Interviewer: What is the target?

Designer: It is a Knr4/Smi1-like domain-containing protein from Exiguobacterium, possibly just one domain of it.

Interviewer: And the site?

Designer: It spans a helical stretch with exposed hydrophobic side chains, neighboring strands and several acidic loops. All structures and binding effects described here are computed, not measured.

Interviewer: The target sequence is MEHQIGLPGITEERLQEVETELGFSLPSELRTYFKKENKFEAGEWQFHPIKDEQYIKRTWEDVVHVNSTDAEDYPDGFFRIAADGSGDELGYLLPDTETIVLWDHEEQELFPVAPTLVVFLEQEQQLLESAMQAEDFLQTVIETGTVYGLSKLKQSG

The starting design, a 77-residue minibinder with three helices, is SKILKRTLSEFRSRRKDIPKAAYKEFAEKYGFEGAAEPLPEDLGKELLKMLKEAIMKGAKETLEEVLEEEAEEAKKQ

The predicted pose of the binder on its target:
Amino acid sequence: MEHQIGLPGITEERLQEVETELGFSLPSELRTYFKKENKFEAGEWQFHPIKDEQYIKRTWEDVVHVNSTDAEDYPDGFFRIAADGSGDELGYLLPDTETIVLWDHEEQELFPVAPTLVVFLEQEQQLLESAMQAEDFLQTVIETGTVYGLSKLKQSG
Amino acid sequence: SKILKRTLSEFRSRRKDIPKAAYKEFAEKYGFEGAAEPLPEDLGKELLKMLKEAIMKGAKETLEEVLEEEAEEAKKQ
């Protein structure tokens, strides 16, 4: 199923301009995804876009802007590529351009979550499927009257 | 039903926190730190298993909490 909110992929020329602004080459997997689609999502993660003048209202908080603003609040070398709306960030800890790390804003720490971006995206798809299965389970238990079973569990503790 | 709607709403609101707790537990258990080294493939499979189990456990816990709250509210009426 295609993303319905994505923007056109980014040209090689535009990516090279962004790399000049950042001062380093983008991780190769990330470049591949930007060439397919700008401003994409995976589960709760909203990826920071490449600024695109044709879609400036949707791309003005771009990957260059995000990593320039409040950079001092994050560990040195942390390149932020996505946010989940909670204050947590996903990204790379440069010069490593393969392992995906998560910034826990509450504990102020980084930890690895996937060996590559593509594996992370596969994990997010699997988690979405698991959440749908869990919702189906909840619907079944509640609608078939297994409330008797849950009441029984509550009594026995 | 009221219980179904309430339970789904609560589970969906917690859904983004559940994987974070599992990732953190995994990192502490296996001693992984930031991005200096690739994550071994076998541990990646174990991580995914932990994530899936956490999602289902979170759903079950959410239902139990909603049922307790509904029972307490019924006593006040």

What does the binder replacement L63I do?

Designer: Predicted binding is unchanged, so the starting design remains the running best. In the third helix, isoleucine meets the target's Leu138 and Ile142 just as leucine does, suggesting that either shape suits this hydrophobic patch.

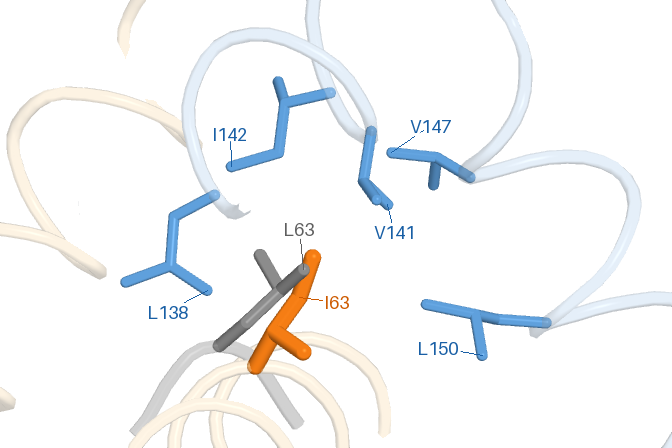
L63I is shown near target Leu138 and Ile142, with the old side chain gray, the new one orange and target residues blue. Dashes in these pictures mark polar contacts in a single prediction; the text goes by what most predictions agree on, which may be fewer bonds.

Interviewer: What about L8I with L43G?

Designer: The pair is predicted to boost binding and becomes the running best. Ile8, in the first helix, keeps leucine's contacts with target Glu135 and Leu138, while loop position 43 has no lasting target contact either way. Binder Leu39 gains target Pro112, but the contacts do not clearly explain the gain.

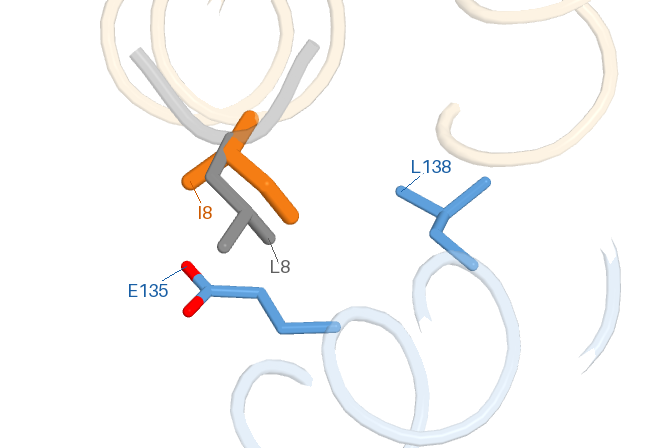
L8I is shown with target Glu135 and Leu138.

Interviewer: And A36K, in the second helix?

Designer: Predicted binding stays about the same, and it is not kept. Alanine only grazes target Asp96, and lysine finds no stable partner. A nearby acid does not guarantee a salt bridge.

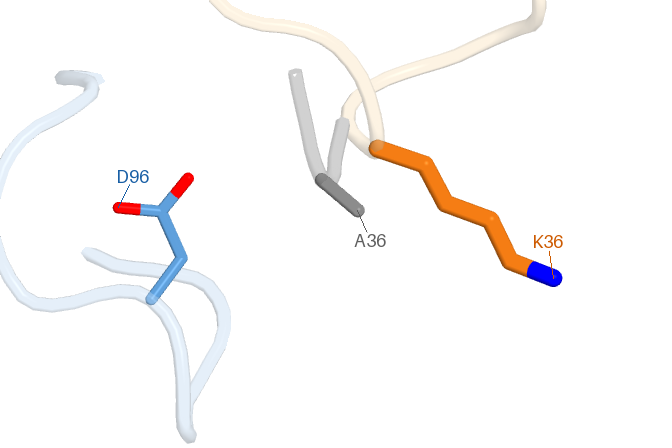
A36K is shown with target Asp96.

Interviewer: How do T7L, P19K and A27K fare together?

Designer: This design is predicted to bind more tightly, making it the running best. All three lie in the first helix. Leu7 adds target Ile142 to threonine's contact with Leu138. Where proline rests against target Leu127, Lys19 forms salt bridges with target Glu44 and Glu124. Lys27 reaches what alanine cannot, pairing with target Asp104 and Glu109 and lying along Phe111. Both hydrophobic coverage and charge matching plausibly help, though their shares cannot be separated.

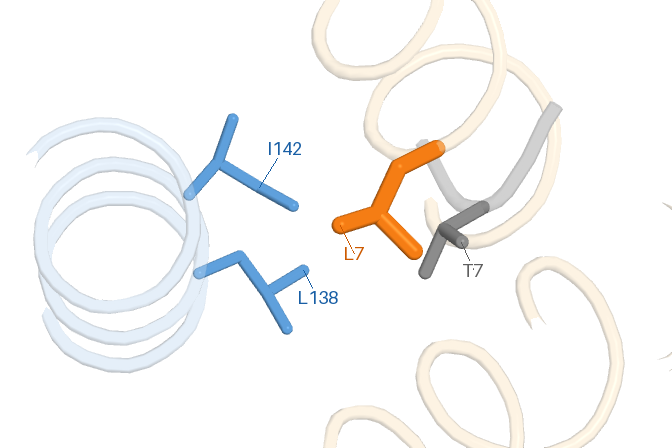
T7L is shown with target Leu138 and Ile142.

Interviewer: What happens with A35G and A59I?

Designer: Predicted binding is sharply reduced, and both are dropped. Glycine, in the second helix, largely gives up alanine's contact with target Val101 and Leu110. Ile59, in the third, adds target Ala134 to Leu138, but binder Ile8 and Phe11 lose Leu138. The larger side chain may crowd its neighbors, or glycine may loosen its helix.

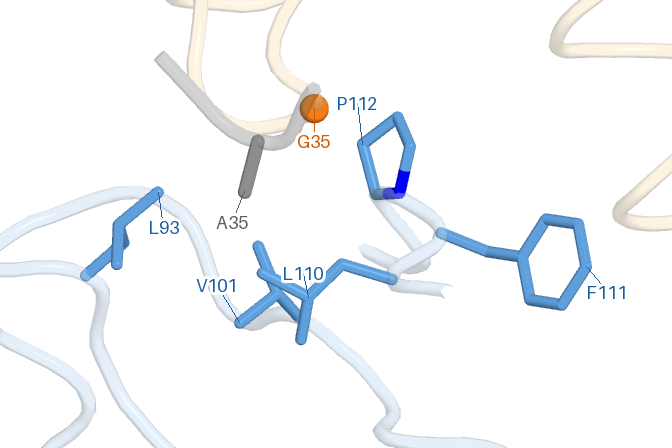
A35G is shown with target Val101, Leu110 and Phe111.

Interviewer: How about R12L, Y23R and A59G?

Designer: They are computed to be strongly unfavorable and are discarded. Leu12 forfeits arginine's salt bridge with target Glu135. Arg23 pairs with target Glu44 and Glu124 and retains Leu102 and Phe111, but loses tyrosine's contact with Val113. Gly59 hardly reaches target Leu138. The new salt bridges apparently cannot offset the losses, though no single replacement can be blamed.

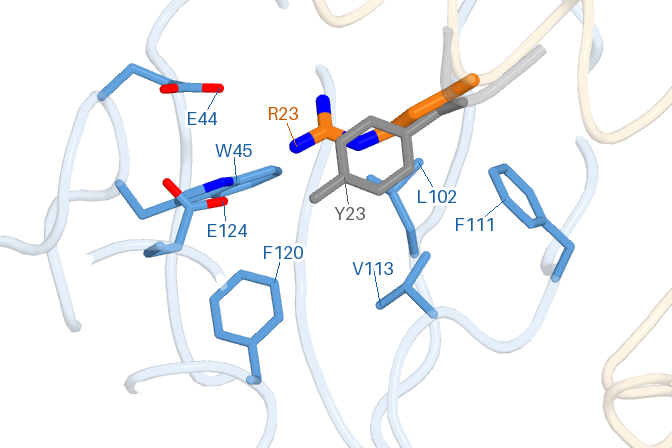
Y23R is shown with target Glu44, Leu102, Phe111, Val113 and Glu124.

Interviewer: What do L4M and L67F do?

Designer: They leave predicted binding about level, so the running best stands. Met4 keeps leucine's contacts with target Gln139 and Ile142 and adds Glu143. Phe67 reaches target Ile142, where leucine has no firm partner. Extra contact at this end of the site seems to offer little.

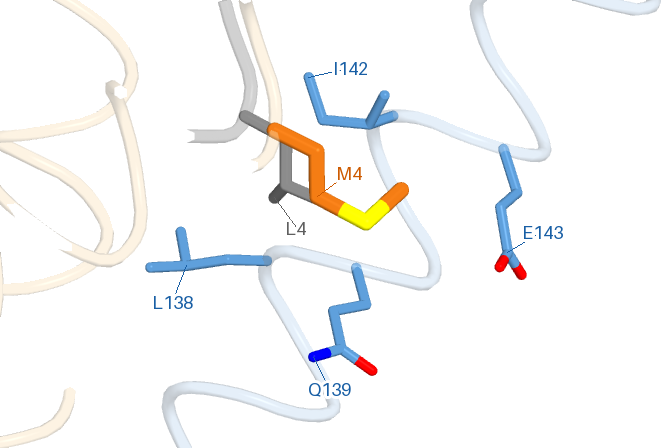
L4M is shown with target Gln139, Ile142 and Glu143.

Interviewer: And K2L with F32L?

Designer: Predicted binding is essentially unchanged, and neither is carried forward. Position 2 makes no lasting contact with either side chain. Leu32, in the second helix, holds target Pro112 but loses phenylalanine's contact with Phe111, so the ring appears dispensable.

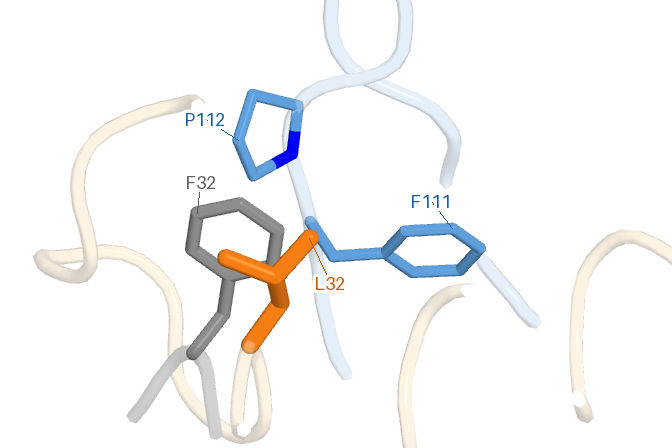
F32L is shown with target Phe111 and Pro112.

Interviewer: What if F32L comes with L7Q?

Designer: That combination is predicted to diminish binding greatly and is set aside. Leu32 behaves as before, while Gln7 loses leucine's hold on target Leu138 and Ile142. Since F32L is tolerated in the previous round, L7Q is the likely cause: a polar amide is a poor cover for hydrophobic side chains.

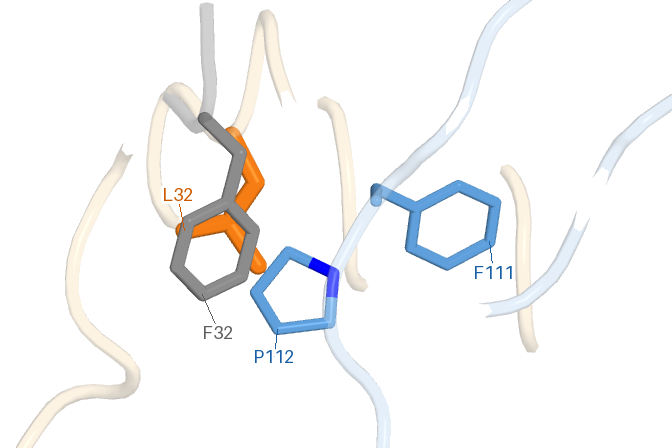
F32L is shown with target Phe111 and Pro112.

Interviewer: What comes of A59G and L67P?

Designer: The design is predicted to bind more weakly, so neither stays. Gly59 only brushes target Ala134 and Leu138, and binder Leu7 and Ile8 lose Leu138 too. Position 67 has no stable contact before or after. Both glycine and proline tend to destabilize helices, so either could unsettle the third helix.

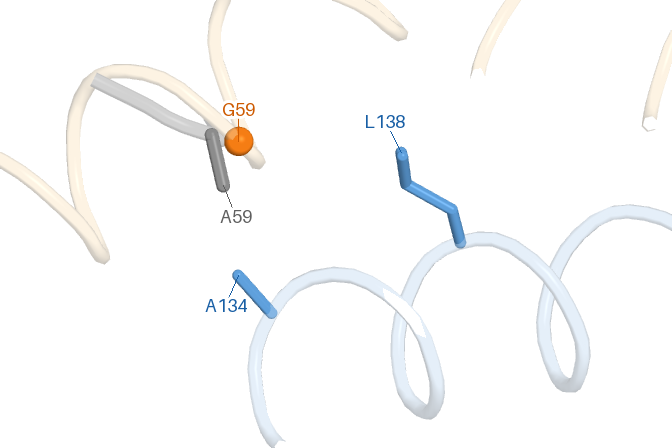
A59G is shown with target Ala134 and Leu138.

Interviewer: How do F11K and E70Y turn out?

Designer: Predicted binding is reduced by a wide margin, and both are rejected. Phe11, in the first helix, lies across target Ala134, Glu135 and Leu138; lysine holds none of them, and binder Leu7 loses its contacts as well. Tyr70 merely skims target Ile142, where glutamate has no partner. Losing the aromatic ring is the likelier cause, although it is not isolated.

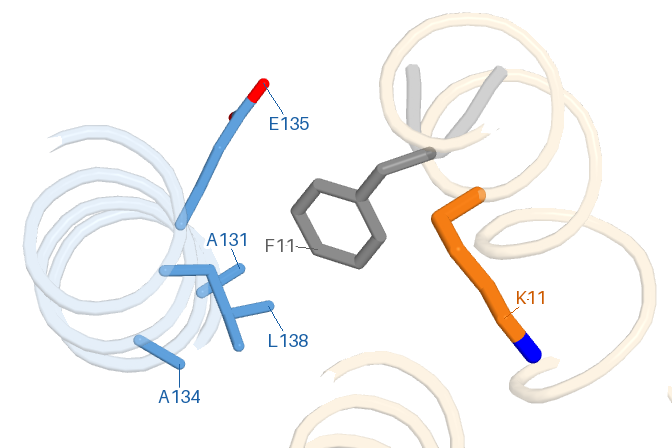
F11K is shown with target Ala131, Ala134, Glu135 and Leu138.

Interviewer: And P40A on its own?

Designer: Predicted binding is improved, and this becomes the running best. Proline, in the second helix, has no lasting target contact, and alanine only grazes target Pro115. Elsewhere, binder Lys16 trades a hydrogen bond to the backbone of target Asp84 for salt bridges with Asp84 and Asp88 and a hydrogen bond to Ser86. The benefit may be indirect, with removal of proline letting the binder settle differently.

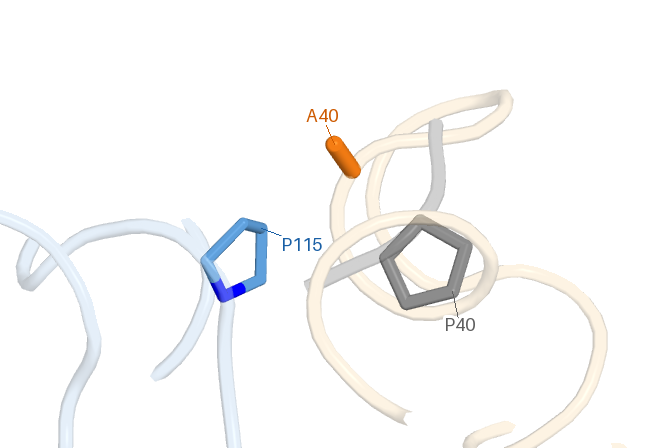
P40A is shown with target Pro115, the old binder laid onto the new pose.

Interviewer: What about L4V with A59G?

Designer: The pair is computed to be highly unfavorable and is not adopted. Val4 preserves leucine's contacts with target Gln139 and Ile142, but Gly59 again nearly loses Leu138, and binder Lys16 parts from target Ser86 and Asp88. Every design with Gly59 has lower predicted binding, which suggests alanine's methyl group matters, though glycine never appears alone.

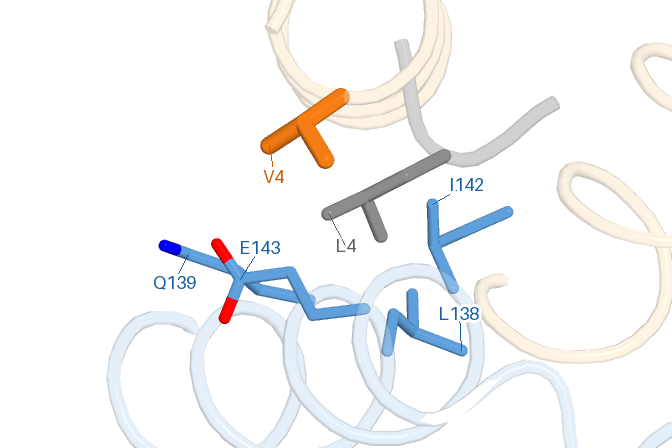
L4V is shown with target Gln139 and Ile142.

Interviewer: What do M56F and A74L bring?

Designer: There is no real change in predicted binding, and the running best holds. In the third helix, Phe56 keeps methionine's contact with target Ala134 and swaps Phe137 for Gln133, apparently an even trade. Position 74 stays without a target partner.

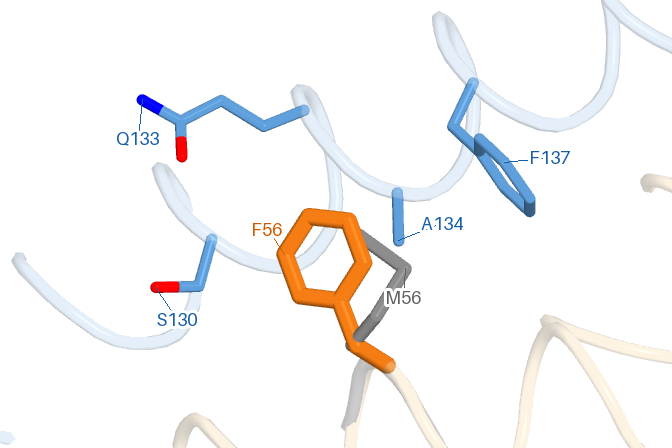
M56F is shown with target Gln133, Ala134 and Phe137.

Interviewer: And K16R, K27I and L63Q?

Designer: Together they are predicted to diminish binding severely, so none is kept. Arg16 retains the salt bridge with target Asp84 but loses that with Asp88 and the hydrogen bond to Ser86. Ile27 keeps only target Pro112, giving up Phe111, the Glu109 salt bridge and a hydrogen bond to the Leu110 backbone. Gln63 touches target Leu138 but no longer Val141. Any of these losses could contribute.

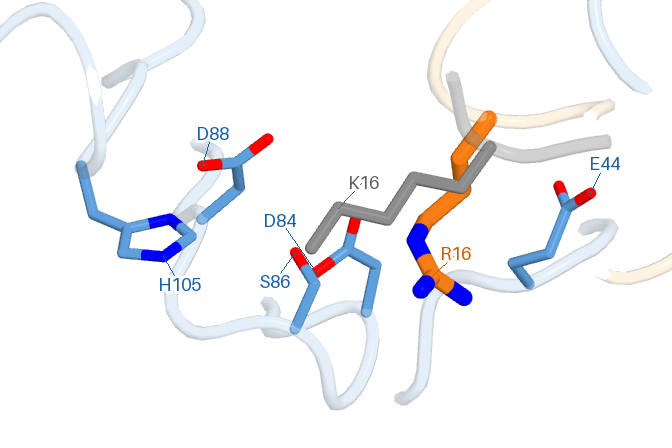
K16R is shown with target Asp84, Ser86 and Asp88.

Interviewer: What does K20W do?

Designer: Predicted binding is about unchanged, and it is not taken up. Lysine, in the first helix, forms salt bridges with target Asp88 and Asp104. Tryptophan instead lies against target Trp45 and Asp88, keeping the contact with Leu102. Its broad surface may compensate for the lost charge pairing.

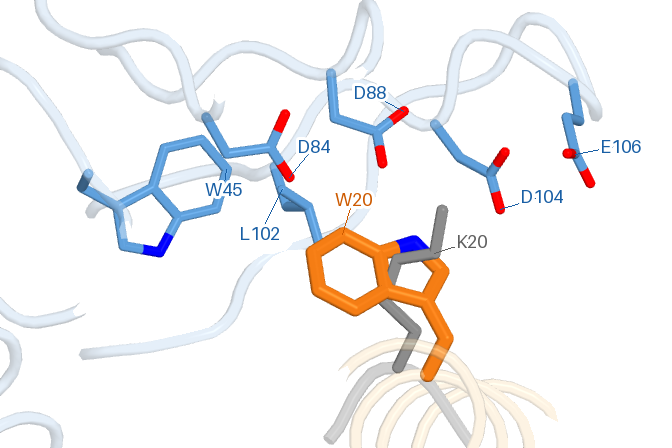
K20W is shown with target Trp45, Asp88, Leu102 and Asp104.

Interviewer: Which design is best overall?

Designer: The one carrying T7L, L8I, P19K, A27K, P40A and L43G. It is predicted to bind far more tightly than the start, and its modelled interface is confident.

Its sequence is SKILKRLISEFRSRRKDIKKAAYKEFKEKYGFEGAAEPLAEDGGKELLKMLKEAIMKGAKETLEEVLEEEAEEAKKQ

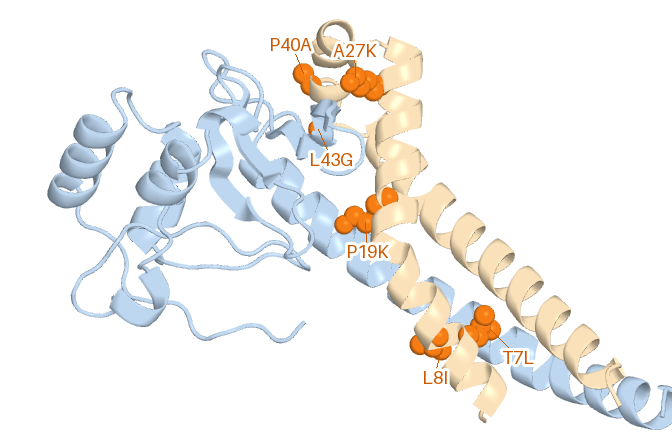
The final complex is shown with the target pale blue, the binder pale orange and side chains that differ from the start as orange spheres.

Interviewer: So what does this target want from a binder?

Designer: The predictions favor hydrophobic side chains around target Leu138 and Ile142: binder Leu7, Ile8, Phe11 and Leu63, with a small alanine at 59. Binder Tyr23 and a hydrophobic residue at 32 cover the strands around target Phe111 and Pro112, while binder Leu48, Leu51 and Ile55 meet target Leu127.

They also favor positive charge facing the target's acids: binder Arg12 toward Glu135, Lys16 toward Asp84 and Asp88, Lys19 toward Glu44 and Glu124, and Lys27 toward Glu109. Alanine is preferred to proline at binder position 40, and positions 20 and 56 accept aromatic alternatives.

The predictions argue against glutamine at 7 or 63, lysine at 11, glycine at 35, either glycine or a bulkier side chain at 59, and giving up Tyr23 or those salt bridges. Most of this evidence comes from combined replacements, so each individual warning is an inference.